# Shaping a minibinder against a helical surface of rubrerythrin

A lone phenylalanine is the only aromatic side chain in this site on Veillonella rubrerythrin. It lies toward one end of a helical surface where alanines, leucines and an isoleucine are interspersed with glutamates and lysines. The binder is a 71-residue minibinder, and each round alters the running best, the most favorably ranked design up to that point. Nothing here has been assayed: all structures and all effects on binding are a model's predictions.

The target sequence is: MNLHGIAKGKSFEKTIEMLKNAEINGANQYFTMYFLAKELGYDAIADAIYKNAAEDAAHGGIYSHLLGDGPATKEDFIKMVINFYKAEASADTILAKLADEVRHSNEEGAHKIAELIEHSIPEELDHAKRLEEAMSACGVEF

The starting binder is: MVEYYKKLVKNMSDKQKLLFAYIAAYYGMPNGMSPEDILEILEEAARLAKDPEIKKKLEEVIEIVKKRFFN

The two are predicted to dock like this:
């Protein structure tokens, strides 16, 4: 059964939207807690929070699929994977430029915020590498 | 979606246009925009920007997007 968009126009569409939002918002709240847990040195709690956040985000993705979000076909899915790869591969230029603009604000905290943006760049580049390896393993040309 | 963002950009300061352009260029596709849509929005931002330095930075982002997705 193709479940993509199956909730659209149904009596339960709003319920599925509420489930999606609850999972996504909850996952994001877990990630704010993760950031603080790491700063406070609560590593075991941070690890649990990270895993819980990932599962809730995935639940939200399922509900988004039922609402018709995301790719509808294999072709569209492959195109999205390639485009995500291309976007993330630019992290060391585009995100660096964004961080530089933030850093040049005269506002309190600008340098620290710019550093946080810059600290994400290696992880974003690693996302691109992981997608490249996965596409290669699956025979997806890009 | 493109027309919505073009209206949004019109109401932004030049600095806001630039910050938005960096975000759209990097995160636009994960948020459902095509490379073509992103480019159109960025070109509108550059057209509307008045500050020459900001306009130059917007053109640099446009070239990155063109090189990344249209070559």
């Amino acid at each position: 059964m193709n479940l993509h968009g199956i909730a659209k126009g149904k009596s339960f569409e709003k319920t599925i939207e509420m489930l999606k939002n609850a999972e996504i918002n909850g996952a994001n709240q877990y990630f704010t807690m993760y950031f603080l847990a790491k700063e406070l040195g609560y590593d075991a709690i941070a690890d649990a929070i990270y895993k819980n956040a990932a599962e809730d985000a995935a639940h939200g993705g399922i509900y988004s699929h039922l609402l018709g979000d995301g790719p509808a076909t294999k072709e569209d899915f492959i195109k999205m994977v390639i485009n995500f790869y291309k976007a993330e591969a630019s992290a060391d230029t585009i995100l660096a430029k964004l961080a530089d603009e933030v850093r040049h604000s005269n506002e309190e905290g600008a340098h620290k915020i710019a550093e946080l943006i810059e600290h994400s760049i290696p992880e974003e580049l690693d996302h691109a590498k992981r997608l490249e390896e996965a596409m290669s393993a699956c025979g997806v040309e890009f | 979606m493109v027309e919505y963002y073009k209206k949004l950009v019109k109401n932004m300061s030049d600095k806001q246009k630039l910050l938005f352009a960096y975000i759209a260029a990097y995160y636009g596709m994960p948020n459902g925009m095509s490379p073509e849509d992103i480019l159109e929005i960025l070109e509108e931002a550059a057209r509307l920007a008045k500050d020459p330095e900001i306009k130059k930075k917007l053109e640099e982002v446009i070239e990155i997007v063109k090189k990344r997705f249209f070559n």

At the outset, the binder's second helix lies along the site, with Leu18 and Leu19 against target Glu101, Tyr22 and Tyr26 over the hydrophobic middle, and Pro30 on target Phe84. Its fourth helix adds further packing and salt bridges. Mutations always refer to the binder.

## Round 1. Tyr26 to Met

Mutating Tyr26 to Met leaves predicted binding essentially unchanged, and the starting design remains the running best. The tyrosine, in the second helix, covers target Ala87, Glu88, Ala91 and Leu95 and hydrogen-bonds to Glu124. Methionine gives up Ala87, Glu88 and the hydrogen bond but reaches Ile94, while binder Tyr27 takes over the bond to Glu124. These exchanges may offset one another.

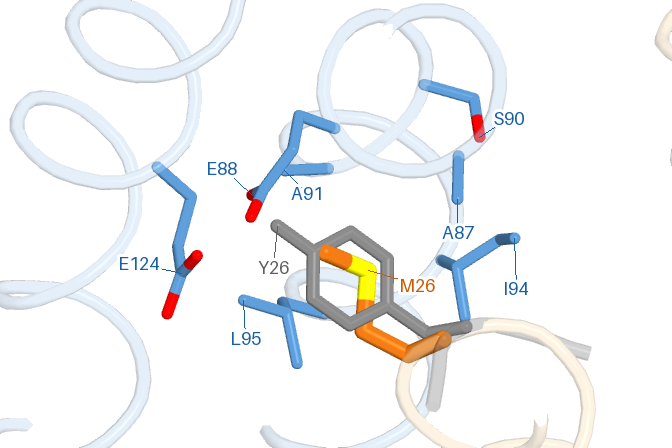
Tyr26 to Met near target Ala91, Ile94, Leu95 and Glu124, with the old side chain in gray, the new one in orange and target residues in blue. The close-ups each come from a single predicted structure, whose polar contacts are dashed; the text counts only contacts that most of the models share.

## Round 2. Lys15 to His

Changing Lys15 to His gives an equivalent predicted binder and is not kept. The lysine, early in the second helix, only grazes target Glu101, whereas histidine rests against it and forms a hydrogen bond. A bond at the edge of an interface competes with water, which may explain why it earns nothing.

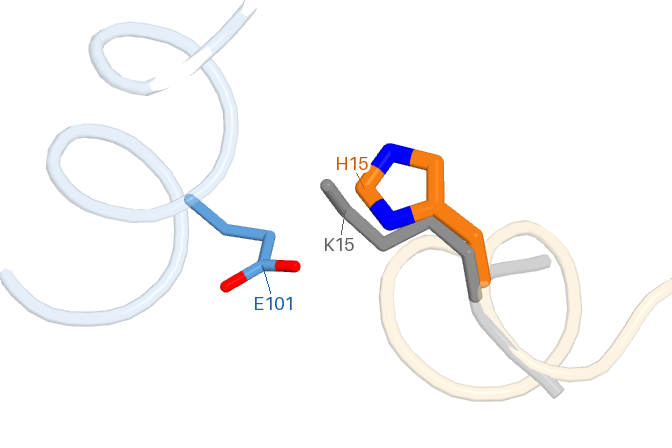
Lys15 to His beside target Glu101.

## Round 3. Pro30 to His

The mutation of Pro30 to His is predicted to improve binding greatly, and this variant becomes the running best. Proline, at the far end of the second helix, touches only target Phe84. Histidine keeps that contact and extends to Glu88, with which it packs and hydrogen-bonds, although binder Tyr27 loses touch with Leu95. A polar ring plausibly suits a spot where an aromatic residue adjoins a carboxylate, and removing proline may also relax the helix.

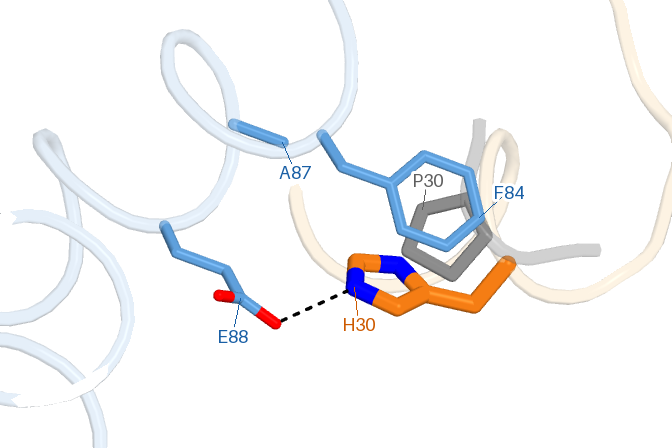
Pro30 to His with target Phe84, Ala87 and Glu88.

## Round 4. Leu18 to His and Tyr22 to Gln

Together, Leu18 to His and Tyr22 to Gln make a far poorer predicted binder, and both are discarded. In the running best, Leu18 leans on target Glu101, and Tyr22 spans Ile94, Lys97, Leu98 and Glu101. The model cannot place the variant on the target with confidence, so there are no new contacts to interpret. Making this face of the second helix more polar probably removes needed hydrophobic surface, but the two effects cannot be separated.

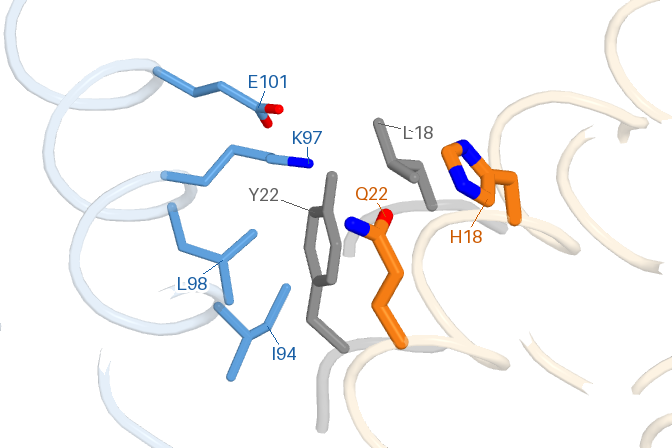
Tyr22 to Gln and Leu18 to His, with target Ile94, Lys97, Leu98 and Glu101.

## Round 5. Met29 to Ile and His30 to Leu

Combining Met29 to Ile with His30 to Leu has no clear effect on predicted binding, so neither is adopted. Isoleucine retains methionine's contacts with target Asn83 and Phe84 and adds Ala87. Leucine still meets Phe84 and Glu88 but cannot hydrogen-bond, while binder Tyr26 gains Ser90 and Ile94. The bond to Glu88 therefore seems dispensable here, perhaps because extra packing compensates.

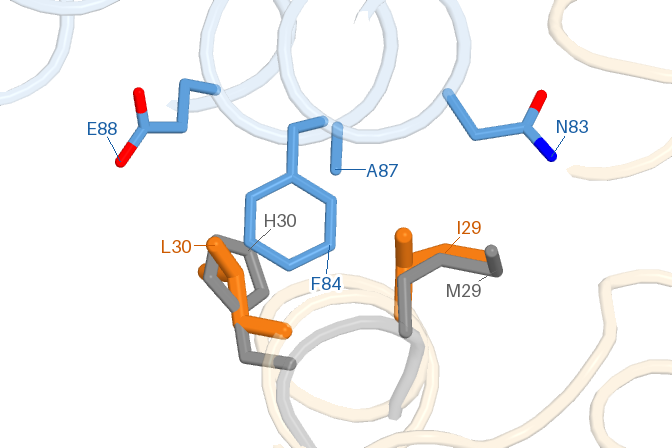
Met29 to Ile and His30 to Leu near target Asn83, Phe84, Ala87 and Glu88.

## Round 6. Tyr26 to Phe and Pro35 to Ala

The pair Tyr26 to Phe and Pro35 to Ala is level with the running best by the score and is set aside. Phenylalanine preserves the tyrosine's packing and adds target Ser90, but lacks the hydroxyl that bonds to Glu124. In the third helix, alanine loses proline's faint contact with Asn83. Neither feature appears essential.

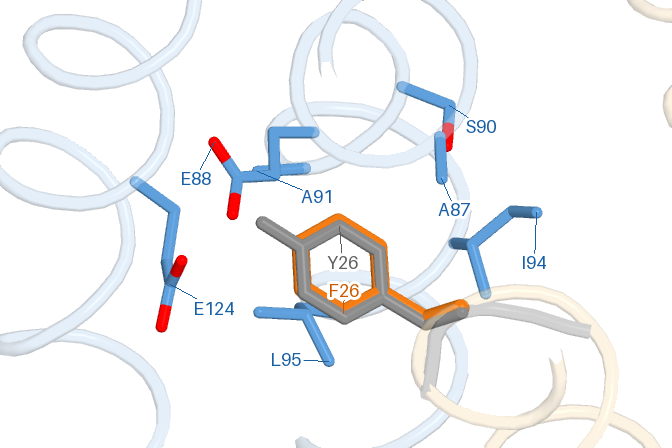
Tyr26 to Phe among target Ala87, Glu88, Ala91, Leu95 and Glu124.

## Round 7. Lys15 to Tyr

With Lys15 mutated to Tyr, expected affinity stays about the same, and the lysine is retained. Where lysine brushes target Glu101 and Ser105, tyrosine lies against Glu101 and hydrogen-bonds to its backbone. As with histidine, a better-defined contact at this margin brings no evident advantage.

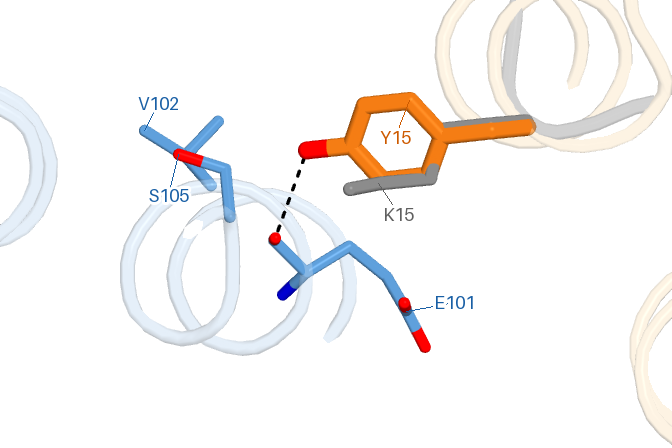
Lys15 to Tyr near target Glu101, Val102 and Ser105.

## Round 8. Met29 to Phe

Mutating Met29 to Phe is predicted to impair binding and is rejected. The ring keeps methionine's contacts with target Asn83 and Phe84 and also reaches Met80, so lost contacts do not account for the decline. A bulky, rigid group may fit awkwardly at this end of the second helix, even though it touches more of the target.

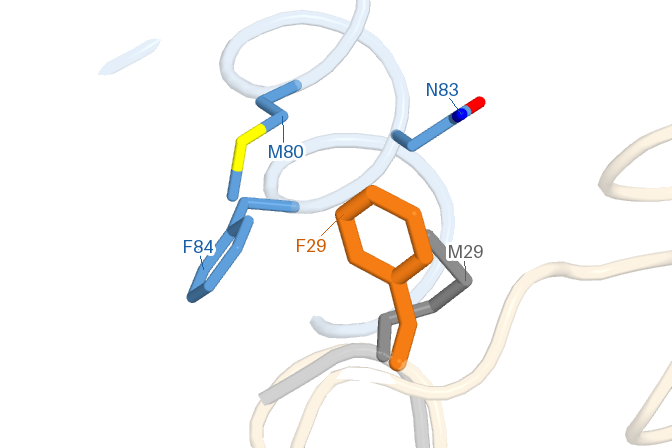
Met29 to Phe with target Met80, Asn83 and Phe84.

## Round 9. Met29 to Val

Mutating Met29 to Val is expected to enhance affinity, and it joins His30 in the running best. Valine meets the same target residues, Asn83 and Phe84, while binder Tyr26 gains Ile94 and Pro35 settles against Asn83. A compact side chain may let the surrounding surfaces sit closer. That reading fits the setback with phenylalanine, and also the neutral result with the larger isoleucine, although that mutation was not made alone.

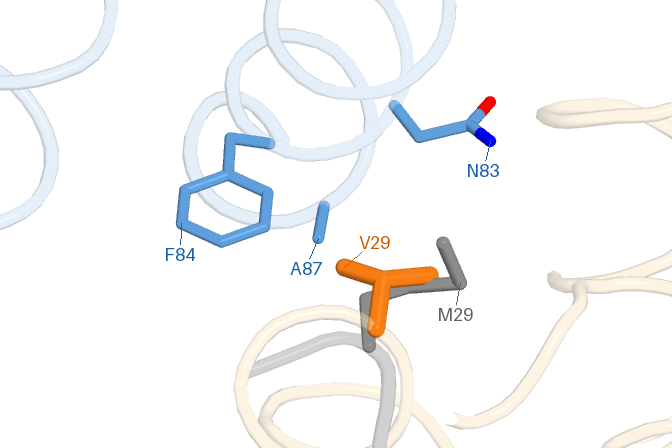
Met29 to Val with target Asn83, Phe84 and Ala87.

## Round 10. Asp37 to Glu

Changing Asp37 to Glu makes no appreciable difference to predicted binding and is not carried forward. This third-helix position has no lasting contact with the target in either form, and the charge is conserved. Binder Ile23 now touches target Leu98, without apparent benefit.

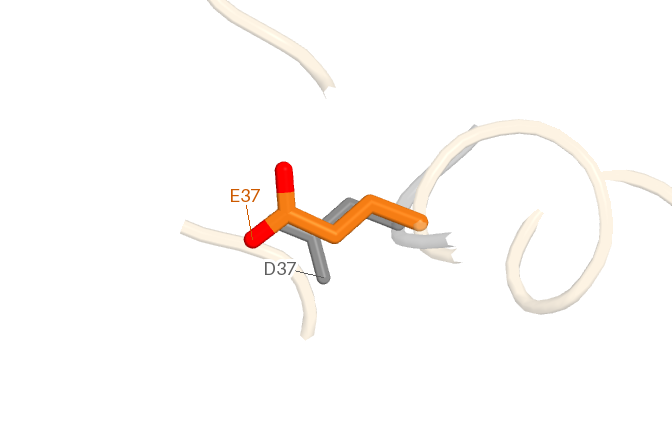
Asp37 to Glu, with no target residue near enough to be drawn.

## Round 11. His30 to Pro and Arg68 to Met

The variant with His30 to Pro and Arg68 to Met is inferior by the score and is dropped. Proline keeps target Phe84 but loses both packing and hydrogen bonding with Glu88. In the fourth helix, arginine rests on Lys86 and bonds to its backbone, whereas methionine turns to Ser90 and Ile94. Given round 3, the restored proline is the likelier cause, though the pairing prevents a firm assignment.

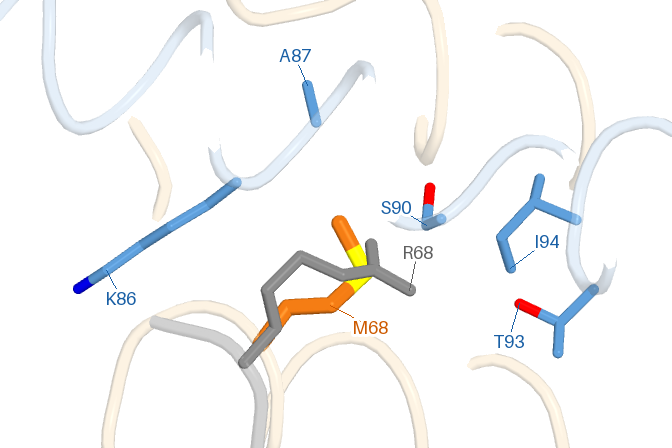
Arg68 to Met near target Lys86, Ser90 and Ile94.

## Round 12. Lys15 to Thr and Tyr26 to Asn

Introducing Lys15 to Thr with Tyr26 to Asn is expected to reduce affinity sharply, and the running best stands. Beforehand, Lys15 touches target Glu101, and Tyr26 covers the patch around Ala87, Ala91, Ile94 and Leu95. The variant has no reliably modelled binding arrangement. Since position 15 has tolerated other residues, suspicion falls on asparagine, which is short and polar where the accepted tyrosine, phenylalanine and methionine offer substantial nonpolar surface. The mutation is not isolated, however.

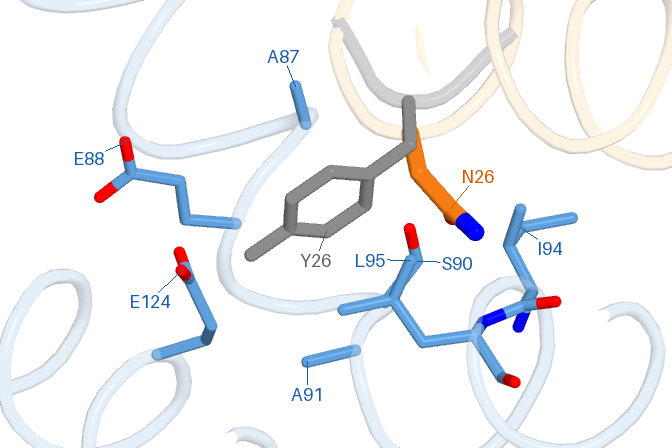
Tyr26 to Asn, with the variant overlaid on the earlier design's pose, near target Ala87, Ala91, Ile94, Leu95 and Glu124.

## Round 13. Leu19 to Lys

The mutation of Leu19 to Lys yields a comparable predicted binder and is left out. Leucine, in the second helix, touches target Glu101; lysine touches both Leu98 and Glu101 but forms no salt bridge. Meanwhile binder Lys15 loses Glu101 and Arg68 loses Lys86. Placing a positive charge near a glutamate evidently does not guarantee a gain.

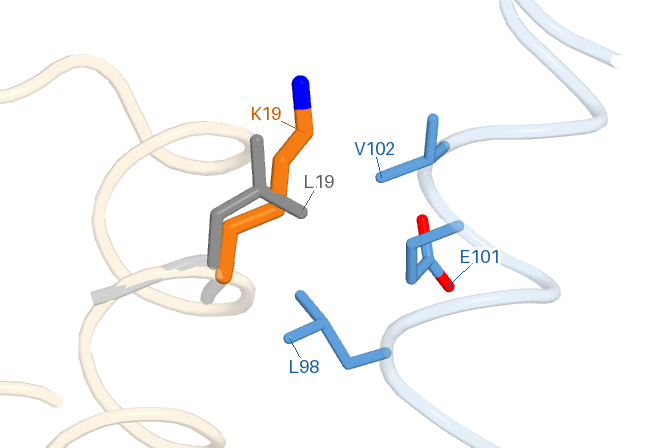
Leu19 to Lys with target Leu98, Glu101 and Val102.

## Round 14. Lys15 to Phe

Predicted binding holds steady when Lys15 is mutated to Phe, and the running best is unchanged. The ring keeps lysine's contact with target Glu101 and adds Ser105, while binder Arg68 no longer packs against Lys86. Charged, polar and nonpolar residues all perform alike here, as might be expected at an exposed rim.

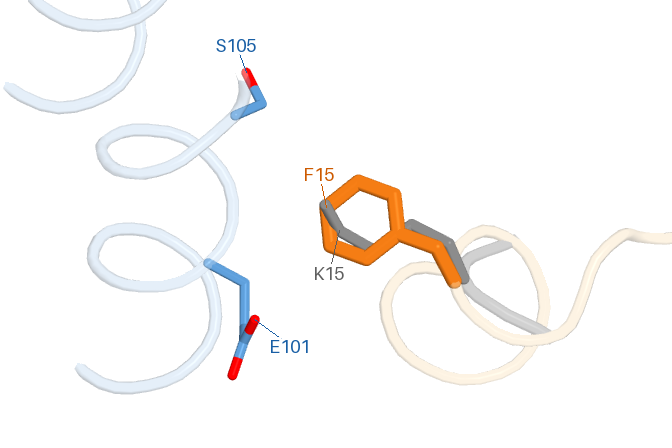
Lys15 to Phe beside target Glu101 and Ser105.

## Round 15. Arg68 to Met and Phe69 to Tyr

Arg68 to Met and Phe69 to Tyr together produce a better predicted binder, and both enter the running best. Methionine trades arginine's hold on target Lys86 for packing against Ala87, Ser90 and Ile94. Tyrosine keeps phenylalanine's contacts with Asn83 and Lys86 but gives up Ala87. Elsewhere, binder Ile23 gains Leu98 and Tyr22 loses Glu101. Methionine may suit the nonpolar groove, and tyrosine its polar border, but neither can be credited alone.

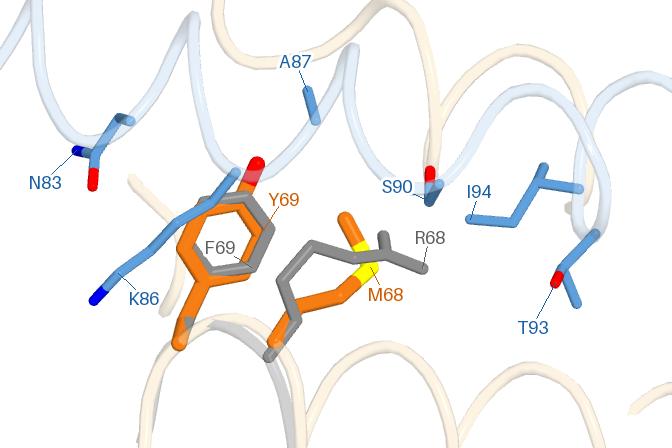
Arg68 to Met and Phe69 to Tyr near target Asn83, Lys86, Ala87, Ser90 and Ile94.

## Round 16. Tyr22 to Ile

Mutating Tyr22 to Ile is expected to reduce affinity, so the tyrosine stays. Isoleucine still meets target Ile94 and Leu98 but no longer reaches Lys97. Binder Leu19 also loses Glu101, against which Lys57 now packs. Hydrophobicity alone seems insufficient: a broad ring can probably also cover the lysine's aliphatic stem. This agrees with round 4, where the ring was also removed.

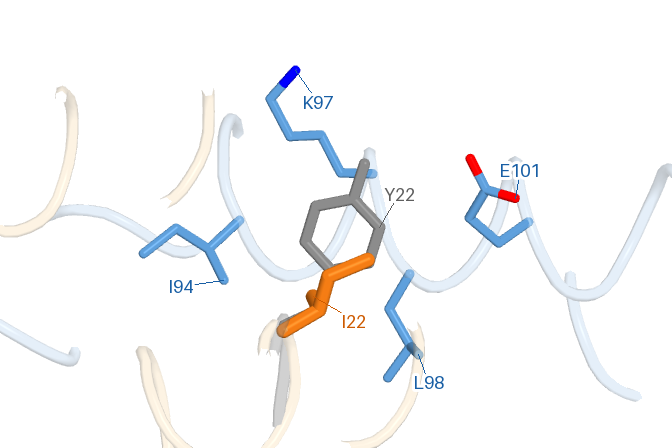
Tyr22 to Ile with target Ile94, Lys97, Leu98 and Glu101.

## Round 17. Leu18 to Gly and Lys57 to Gln

The combination of Leu18 to Gly and Lys57 to Gln is predicted to impair binding and is not retained. Glycine loses leucine's contact with target Glu101, and in the fourth helix glutamine reduces the salt bridge with that same residue to a hydrogen bond. Binder Ile23 also loses Leu98. A looser hold on Glu101 could explain the result, as could glycine's tendency to destabilize helices; each mutation's share is unknown.

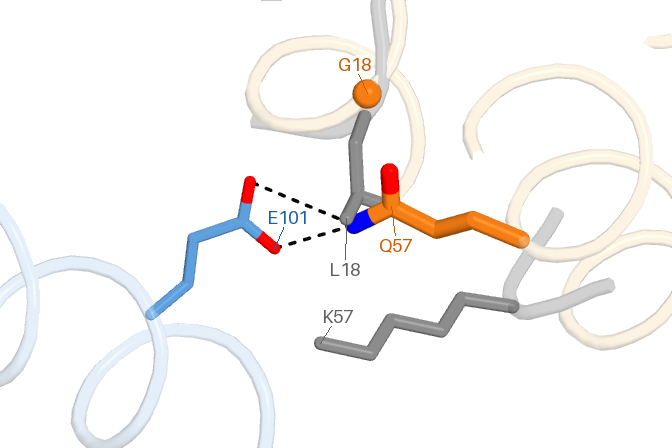
Lys57 to Gln and Leu18 to Gly around target Glu101.

## Round 18. Tyr26 to Phe

On its own, Tyr26 to Phe ties with the running best by the score and is not adopted. Phenylalanine keeps target Ala87, Glu88, Ala91, Leu95 and Glu124, losing the contact with Ile94 and the hydrogen bond to Glu124. This isolated mutation supports the inference that nonpolar coverage matters more here than the hydroxyl.

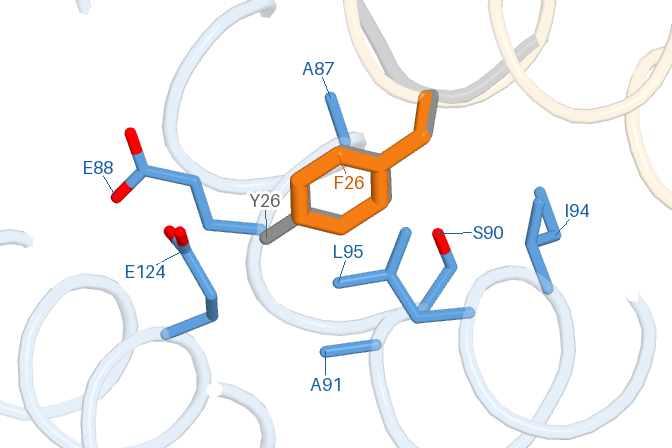
Tyr26 to Phe with target Ala87, Ala91, Ile94, Leu95 and Glu124.

## Round 19. Val61 to Leu

Changing Val61 to Leu leaves expected affinity much as it is, and valine is kept. Valine, in the fourth helix, makes no persistent target contact, whereas the longer leucine reaches Ile94. Binder Tyr22 gains Glu101 and Tyr27 gains Leu95, but Met68 loses Ala87. Ile94 is already well covered, so further contact may add little.

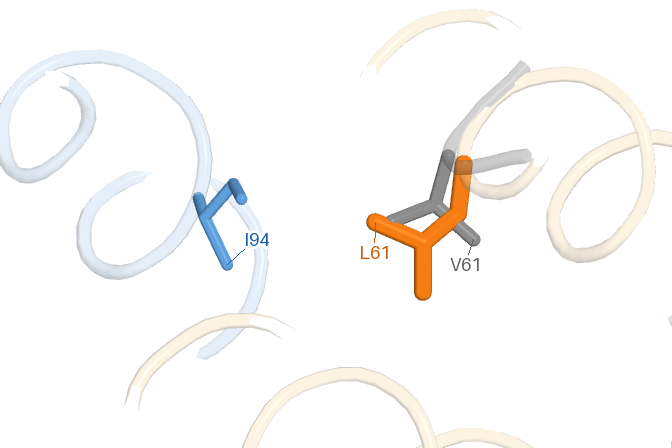
Val61 to Leu beside target Ile94.

## The resulting design

The best design overall is that of round 15, which carries Met29 to Val, Pro30 to His, Arg68 to Met and Phe69 to Tyr. It is a far better predicted binder than the start, and its interface is modelled with confidence.

Its sequence is: MVEYYKKLVKNMSDKQKLLFAYIAAYYGVHNGMSPEDILEILEEAARLAKDPEIKKKLEEVIEIVKKMYFN

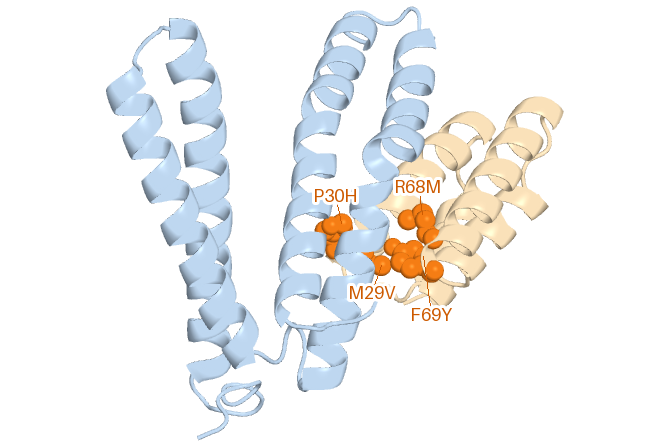
The whole final complex, with the target in pale blue, the binder in pale orange and side chains that differ from the start as orange spheres.

## What the target asks of a binder

The predictions favor large side chains with ample nonpolar surface over the middle of the site. Binder position 22 does best with tyrosine across target Ile94, Lys97 and Leu98. Position 26 accepts tyrosine, phenylalanine or methionine over Ala91 and Leu95, and needs no hydrogen bond of its own to Glu124.

Around target Phe84, the predictions favor a compact valine at binder position 29 and a residue at position 30 that also reaches Glu88. Histidine has the clearest support, although leucine is tolerated alongside Ile29. On the fourth helix, Met68 and Tyr69 are favored as a pair along the stretch from target Asn83 to Ile94. At target Glu101, the evidence supports keeping binder Leu18 and the Lys57 salt bridge, though neither was changed alone. Positions 15, 19, 37 and 61 appear more permissive.

The choices to avoid are proline at position 30, phenylalanine at 29 and isoleucine at 22. Short or polar replacements at 18, 22 and 26 are also suspect, on the evidence of paired mutations. Extra contacts at the rim bring no predicted gain in themselves; the model favors a well-covered hydrophobic center and a close fit around target Phe84 and Glu88.